User: The target is the CheW-like domain of the chemotaxis protein CheA from Salmonella typhimurium.

Target sequence: ILDGMSVRVAGEVFILPLNAVMESLQPREEDLHPLAGGERVLEVRGEYLPLVELWKVFDVDGAKTEATQGIVVILQSAGRRYALLVDQLIGQHQVVVKNLESNYRKVPGISAATILGDGSVALIVDVSALQGLNRE

Starting nanobody: QVQLQESGGGLVQAGGSLRLSCAASGFTFSGSYMGWYRQAPGKEREFVAAINIIGITLYADSVKGRFTISRDNAKNTVYLQMNSLKPEDTAVYYCAARTASYGGGLGYWGQGTQVTVSS

The predicted pose of the binder on its target:
Amino acid sequence: ILDGMSVRVAGEVFILPLNAVMESLQPREEDLHPLAGGERVLEVRGEYLPLVELWKVFDVDGAKTEATQGIVVILQSAGRRYALLVDQLIGQHQVVVKNLESNYRKVPGISAATILGDGSVALIVDVSALQGLNRE
Amino acid sequence: QVQLQESGGGLVQAGGSLRLSCAASGFTFSGSYMGWYRQAPGKEREFVAAINIIGITLYADSVKGRFTISRDNAKNTVYLQMNSLKPEDTAVYYCAARTASYGGGLGYWGQGTQVTVSS
Repeated sequence: ILDGMSVRVAGEVFILPLNAVMESLQPREEDLHPLAGGERVLEVRGEYLPLVELWKVFDVDGAKTEATQGIVVILQSAGRRYALLVDQLIGQHQVVVKNLESNYRKVPGISAATILGDGSVALIVDVSALQGLNRE
Repeated sequence: QVQLQESGGGLVQAGGSLRLSCAASGFTFSGSYMGWYRQAPGKEREFVAAINIIGITLYADSVKGRFTISRDNAKNTVYLQMNSLKPEDTAVYYCAARTASYGGGLGYWGQGTQVTVSS
């Protein structure tokens, strides 16, 4: 059993372990700051957090690519924080990890898969692994 | 208008094979989760297989090693190759989609195609 926050990017549902979720917010353009190399940070209450855009990490078609049109979830792992951009929050719930035949282990940033209450499959995020994957 | 249309069902002897197709229209297919589900008489609809937008395939325990899901984004079609069929695979098979425009759930379903496996 896992307590998680489900989020959506295009037609995909990801589950964030709830113990890693600190807060969520809609980013404003004035709080987004470019760095050398094309990466961005999000300013939150005087702190600058790396912006990890999930649609870029997985090269997703059909996602909201404008940061201000999506939602940021502030995640914490190993004492470090970052901002994860997704299209939409869905909700919080407990999920039961089911034994599914899957090739998810070949995908960095994904730790497991689960079946949701409607019978569809969602992917459980490896929060620590995502921080290193934010590339174009 | 979103549409999902299954085809390829039929009657087959145990040990045989069938290939189901689901033709899709009205949404961004490459950005959508596609799944196969089945429902036998008197039973709840159950998950069979899925292929998600990042290329992960997932299978129920009952079909692993026998069924293969695939998609062709150029043809907007998802397939289910069913090998080594058993009488317990007899069911109506449904194609379903979770799209970018629907709020996190399986919002679209086909009408189903009957698969009957004789012993």

Reply: All structures and binding effects here come from computed models of the complex, not from measurements.

User: Numbering each chain sequentially, what happens with isoleucine in place of the binder's Asn52 and serine in place of Ala100?

Reply: Asn52 in CDR2 hydrogen-bonds to target Glu12, while Ala100 in CDR3 rests on target Ala10 and bonds through its backbone to Arg8. Predicted binding is about the same, so the parent sequence stays. Ser100 keeps alanine's contacts. Ile52 trades the hydrogen bond for packing on target Val121 and Leu123, and binder Arg98 loses its salt bridge to Glu12, so gains and losses may cancel.

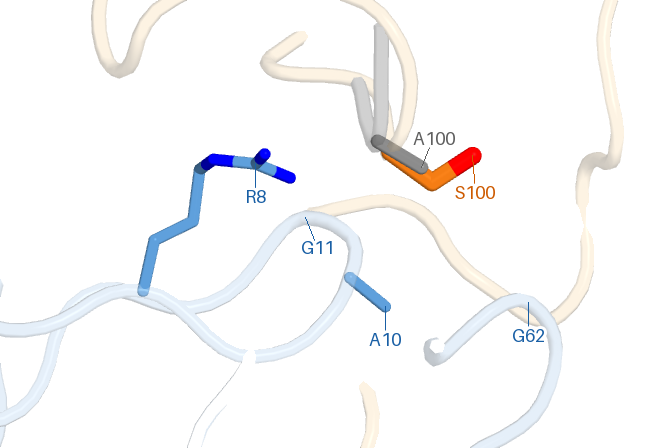
Serine in place of Ala100 near target Arg8 and Ala10, with the old side chain gray, the new one orange and target residues blue. In every panel, a dashed line is a polar contact in that particular model; a bond that most other predictions lack is treated as absent in the text.

User: What about tyrosine in place of Thr57 and leucine in place of Thr99?

Reply: The backbone of Thr57 in CDR2 bonds to target Ser102 and Asn103, and Thr99 in CDR3 only grazes Ala10 and Gly11. Computed binding goes down. Tyr57 lies against target Arg105 without those bonds, Leu99 gains a backbone bond to target Arg8, and binder Ser30 and Arg98 each lose a hydrogen bond. The larger residues may shift the loops, though neither can be blamed alone.

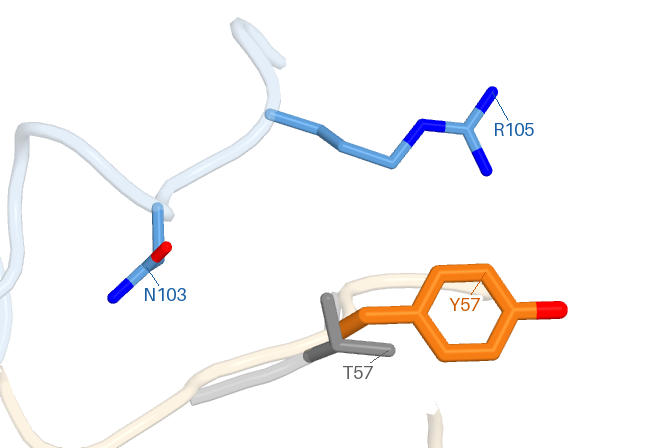
Tyrosine in place of Thr57, with target Asn103 and Arg105.

User: And glutamate in place of Leu106?

Reply: This CDR3 leucine sits against target Ser120, its backbone bonded to Asp118. Predicted binding is far weaker, and the binder can no longer be placed reliably. A negative charge beside that aspartate, replacing nonpolar contact, is a plausible cause.

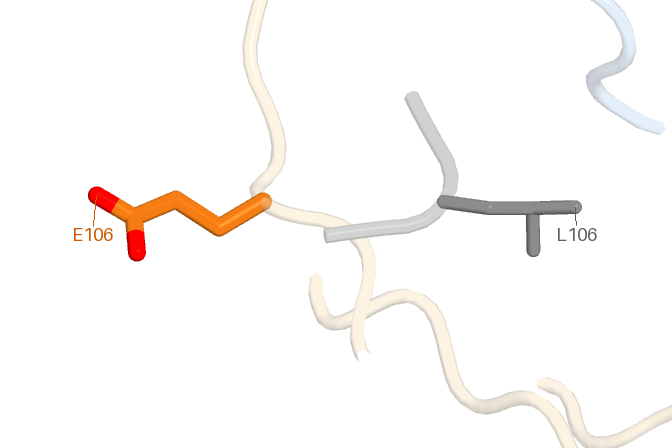
Glutamate in place of Leu106, with the old binder overlaid on the new pose.

User: What does threonine in place of Ser101 do?

Reply: Ser101 in CDR3 just brushes target Arg8. This step scores level with the parent sequence and is not kept. Threonine makes the same glancing contact, so its extra methyl group probably has little to engage.

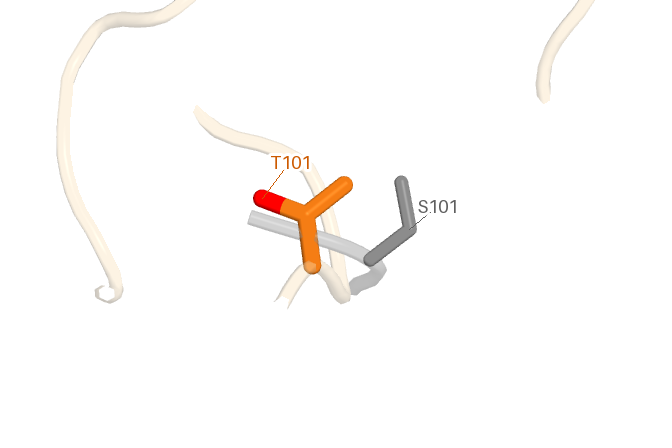
Threonine in place of the binder's Ser101.

User: And glycine in place of Ala100?

Reply: Ala100 touches target Ala10 and makes a backbone bond to Arg8. The variant scores below the parent sequence. Glycine keeps the bond but loses the Ala10 contact, so the missing methyl group or a looser loop may matter in this sequence.

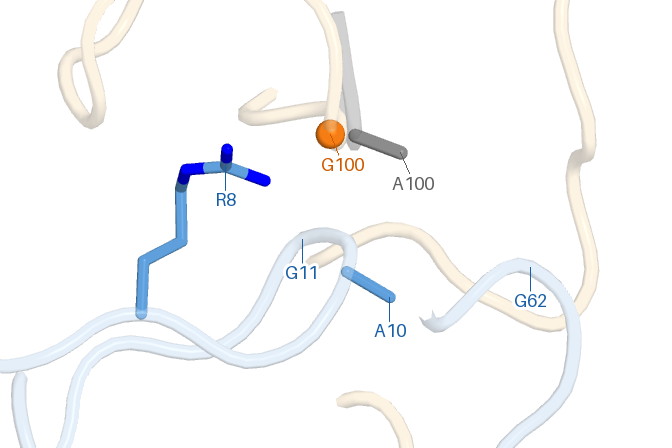
Glycine in place of Ala100, beside target Arg8 and Ala10.

User: How about asparagine in place of Arg98 with glutamate in place of Tyr102?

Reply: Arg98 in CDR3 forms a salt bridge with target Glu12, lies against Val13, and hydrogen-bonds to Ser120 and the backbones of Gly11 and Val121. Binder Tyr102 hardly reaches target Arg8. Computed binding drops sharply, leaving no trustworthy model of the contacts. Short, neutral asparagine probably cannot span arginine's network, although the glutamate may contribute too.

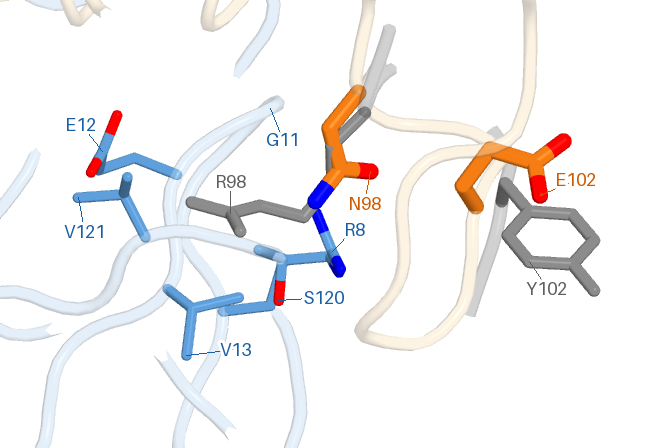
Asparagine in place of Arg98 and glutamate in place of Tyr102, with target Arg8, Glu12 and Ser120.

User: What about tyrosine in place of both Ser32 and Arg98?

Reply: Ser32 in CDR1 skims target Gly11, and Arg98 holds the network around target Glu12. Predicted binding is much weaker, and the binder's placement is uncertain. Tyrosine lacks arginine's charge and array of hydrogen-bond donors. Both steps that remove Arg98 suggest it is an anchor, though neither changes it alone.

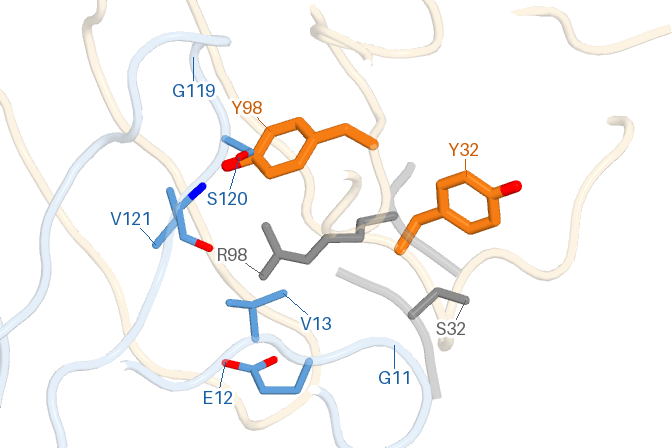
Tyrosines in place of Ser32 and Arg98, with target Gly11, Glu12 and Val121.

User: And phenylalanine in place of Tyr33 with alanine in place of Asn52?

Reply: Tyr33 in CDR1 lies on target Ser120 and Val121 and bonds to the Val121 backbone, while Asn52 bonds to target Glu12. Computed binding goes up, and this becomes the parent sequence. Phe33 keeps the packing, Ala52 makes little contact, and both hydrogen bonds disappear. However, binder Ile53 now meets target Gly11, and binder Ile54 gains a backbone bond to Glu12 and contact with Ile110. A small residue at 52 may let CDR2 settle closer, but this step does not separate the substitutions.

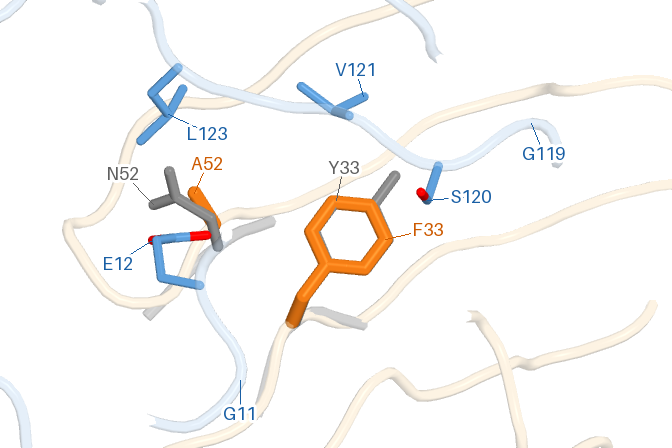
Phenylalanine in place of Tyr33 and alanine in place of Asn52, with target Glu12, Ser120, Val121 and Leu123.

User: On this parent sequence, what does glycine in place of Ala100 do?

Reply: Ala100 still contacts target Ala10 and Arg8. Predicted binding is essentially unchanged, and alanine stays. Glycine again loses Ala10, so that contact is not always decisive. New contacts from binder Thr57 and Tyr59 to target Asn103 and Glu101 may compensate.

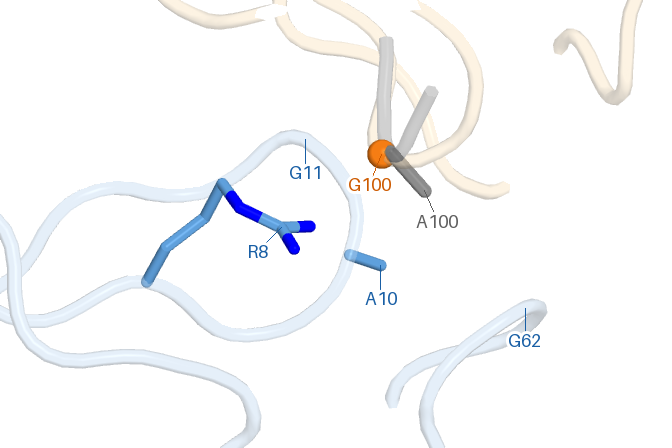
Glycine in place of Ala100, with target Arg8, Ala10 and Gly11.

User: What about tryptophan in place of Gly104?

Reply: Gly104 in CDR3 is in faint contact with target Arg8, Val13 and Ile90. Predicted binding is weaker. Tryptophan reaches target Ile90 and His93, but binder Phe33, Ile54 and Ile56 lose interactions with Ser120, Glu12 and Tyr104, respectively. The bulky ring may nudge the rest of the interface out of position.

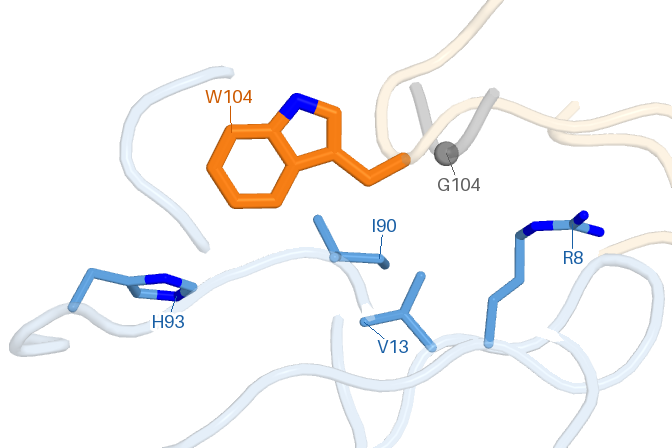
Tryptophan in place of Gly104, with target Ile90 and His93.

User: And tyrosine in place of Ile54?

Reply: Ile54 in CDR2 nestles among target Phe58, Ile110 and Leu123, its backbone bonded to Glu12. The variant scores far below the parent sequence. Tyr54 touches target Phe58 and Val107 but loses the other partners, and binder Ile53 shifts onto Phe58 and Leu123. This hydrophobic patch probably cannot take a long, polar-tipped ring without the loop rearranging.

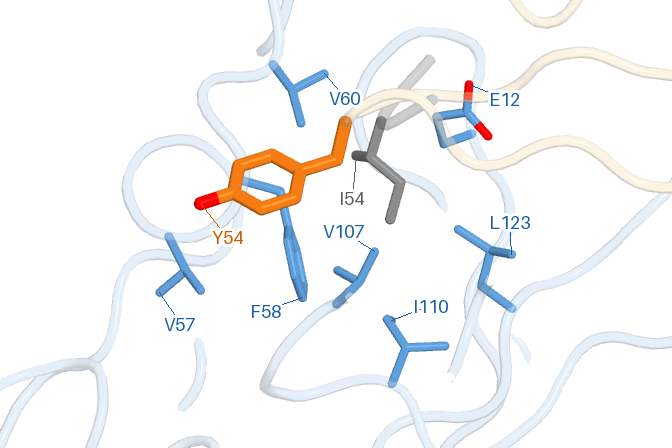
Tyrosine in place of Ile54, with target Phe58, Val107, Ile110 and Leu123.

User: How does valine in place of Leu58 fare?

Reply: In the parent sequence, this CDR2 leucine contacts target Leu100, Ala113 and Val121. Computed binding goes up slightly, and valine is carried forward. It keeps Leu100 and Val121 and gives up Ala113, while binder Tyr59 regains contact with target Glu101. The shorter side chain may help its neighbour approach.

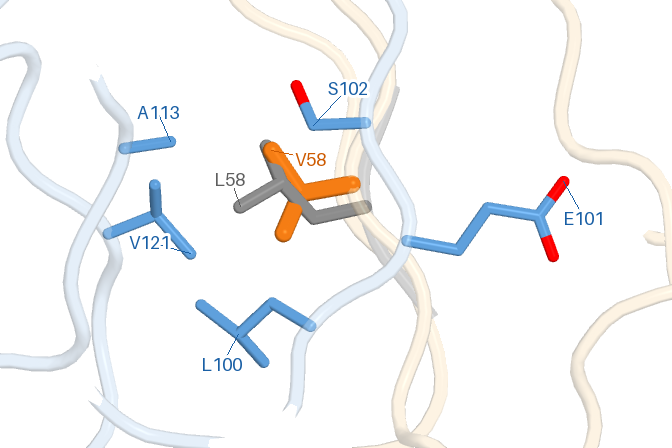
Valine in place of Leu58, with target Leu100, Ala113 and Val121.

User: What about lysine in place of Ile54 with serine in place of Gly104?

Reply: Ile54 occupies the hydrophobic patch, and Gly104 now grazes target Asp118. Predicted binding is weaker. Like tyrosine, Lys54 touches target Phe58 and Val107 and loses Ile110, Leu123 and the Glu12 bond, while Ser104 scarcely meets target Arg8. A long, charged side chain in a nonpolar site is the likelier cause, though it is not isolated here.

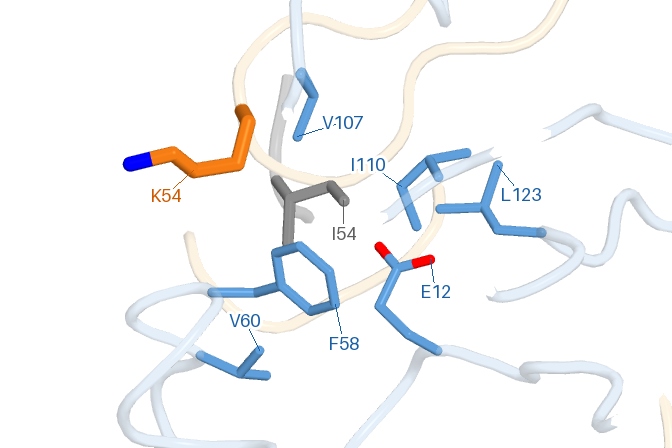
Lysine in place of Ile54, with target Phe58, Val107 and Leu123.

User: And tyrosine in place of Phe33?

Reply: Phe33 rests on target Ser120 and Val121. Predicted binding is stronger, and the substitution is kept. Tyrosine retains that packing and restores the hydrogen bond to the Val121 backbone, which likely explains the gain. This suggests that the earlier paired improvement comes from Ala52.

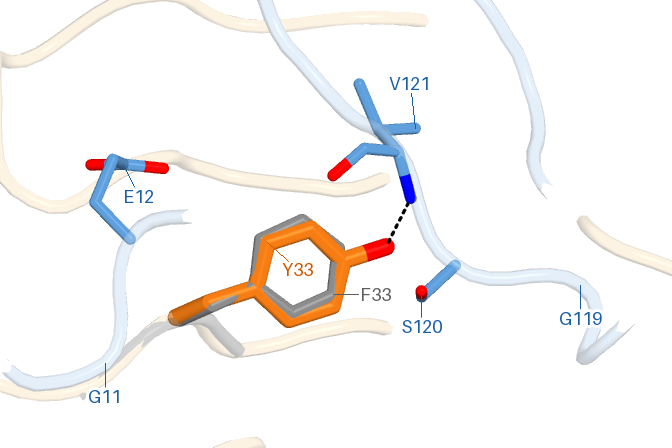
Tyrosine in place of Phe33, with target Ser120 and Val121.

User: Which design scores best overall, and what does this target want?

Reply: The best design is: QVQLQESGGGLVQAGGSLRLSCAASGFTFSGSYMGWYRQAPGKEREFVAAIAIIGITVYADSVKGRFTISRDNAKNTVYLQMNSLKPEDTAVYYCAARTASYGGGLGYWGQGTQVTVSS

It has alanine in place of Asn52 and valine in place of Leu58. Its interface is confidently modelled, and its predicted binding is far stronger than the starting nanobody's.

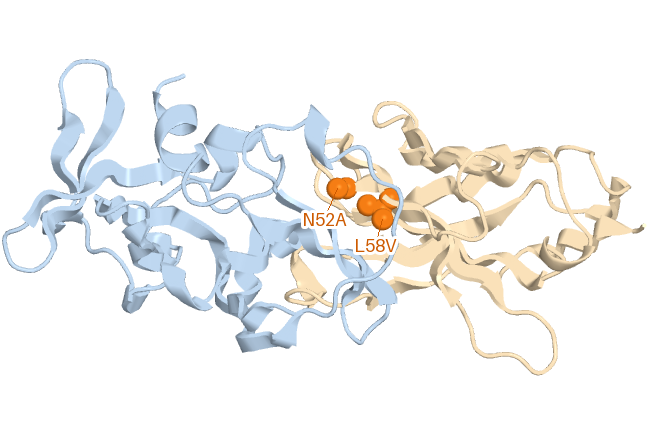
The final complex, with the target pale blue, the binder pale orange and side chains that differ from the start as orange spheres.

The predictions favor a binder with arginine at 98 to pair with target Glu12, tyrosine at 33 to bond to the target's Val121 backbone, and leucine at 106 beside target Asp118 and Ser120. In CDR2 they favor a small residue at 52, isoleucine at 54 for the target's Phe58, Ile110 and Leu123, and, slightly, valine at 58. Binder Ile56 extends the nonpolar contact, and the backbones of Thr57 and Tyr59 bond to the target loop from Glu101 to Asn103.

They disfavor glutamate at 106, tyrosine and probably lysine at 54, tryptophan at 104, enlarging 57 and 99 together, and substitution pairs that remove Arg98. In these models, added bulk does not pay when it costs existing contacts.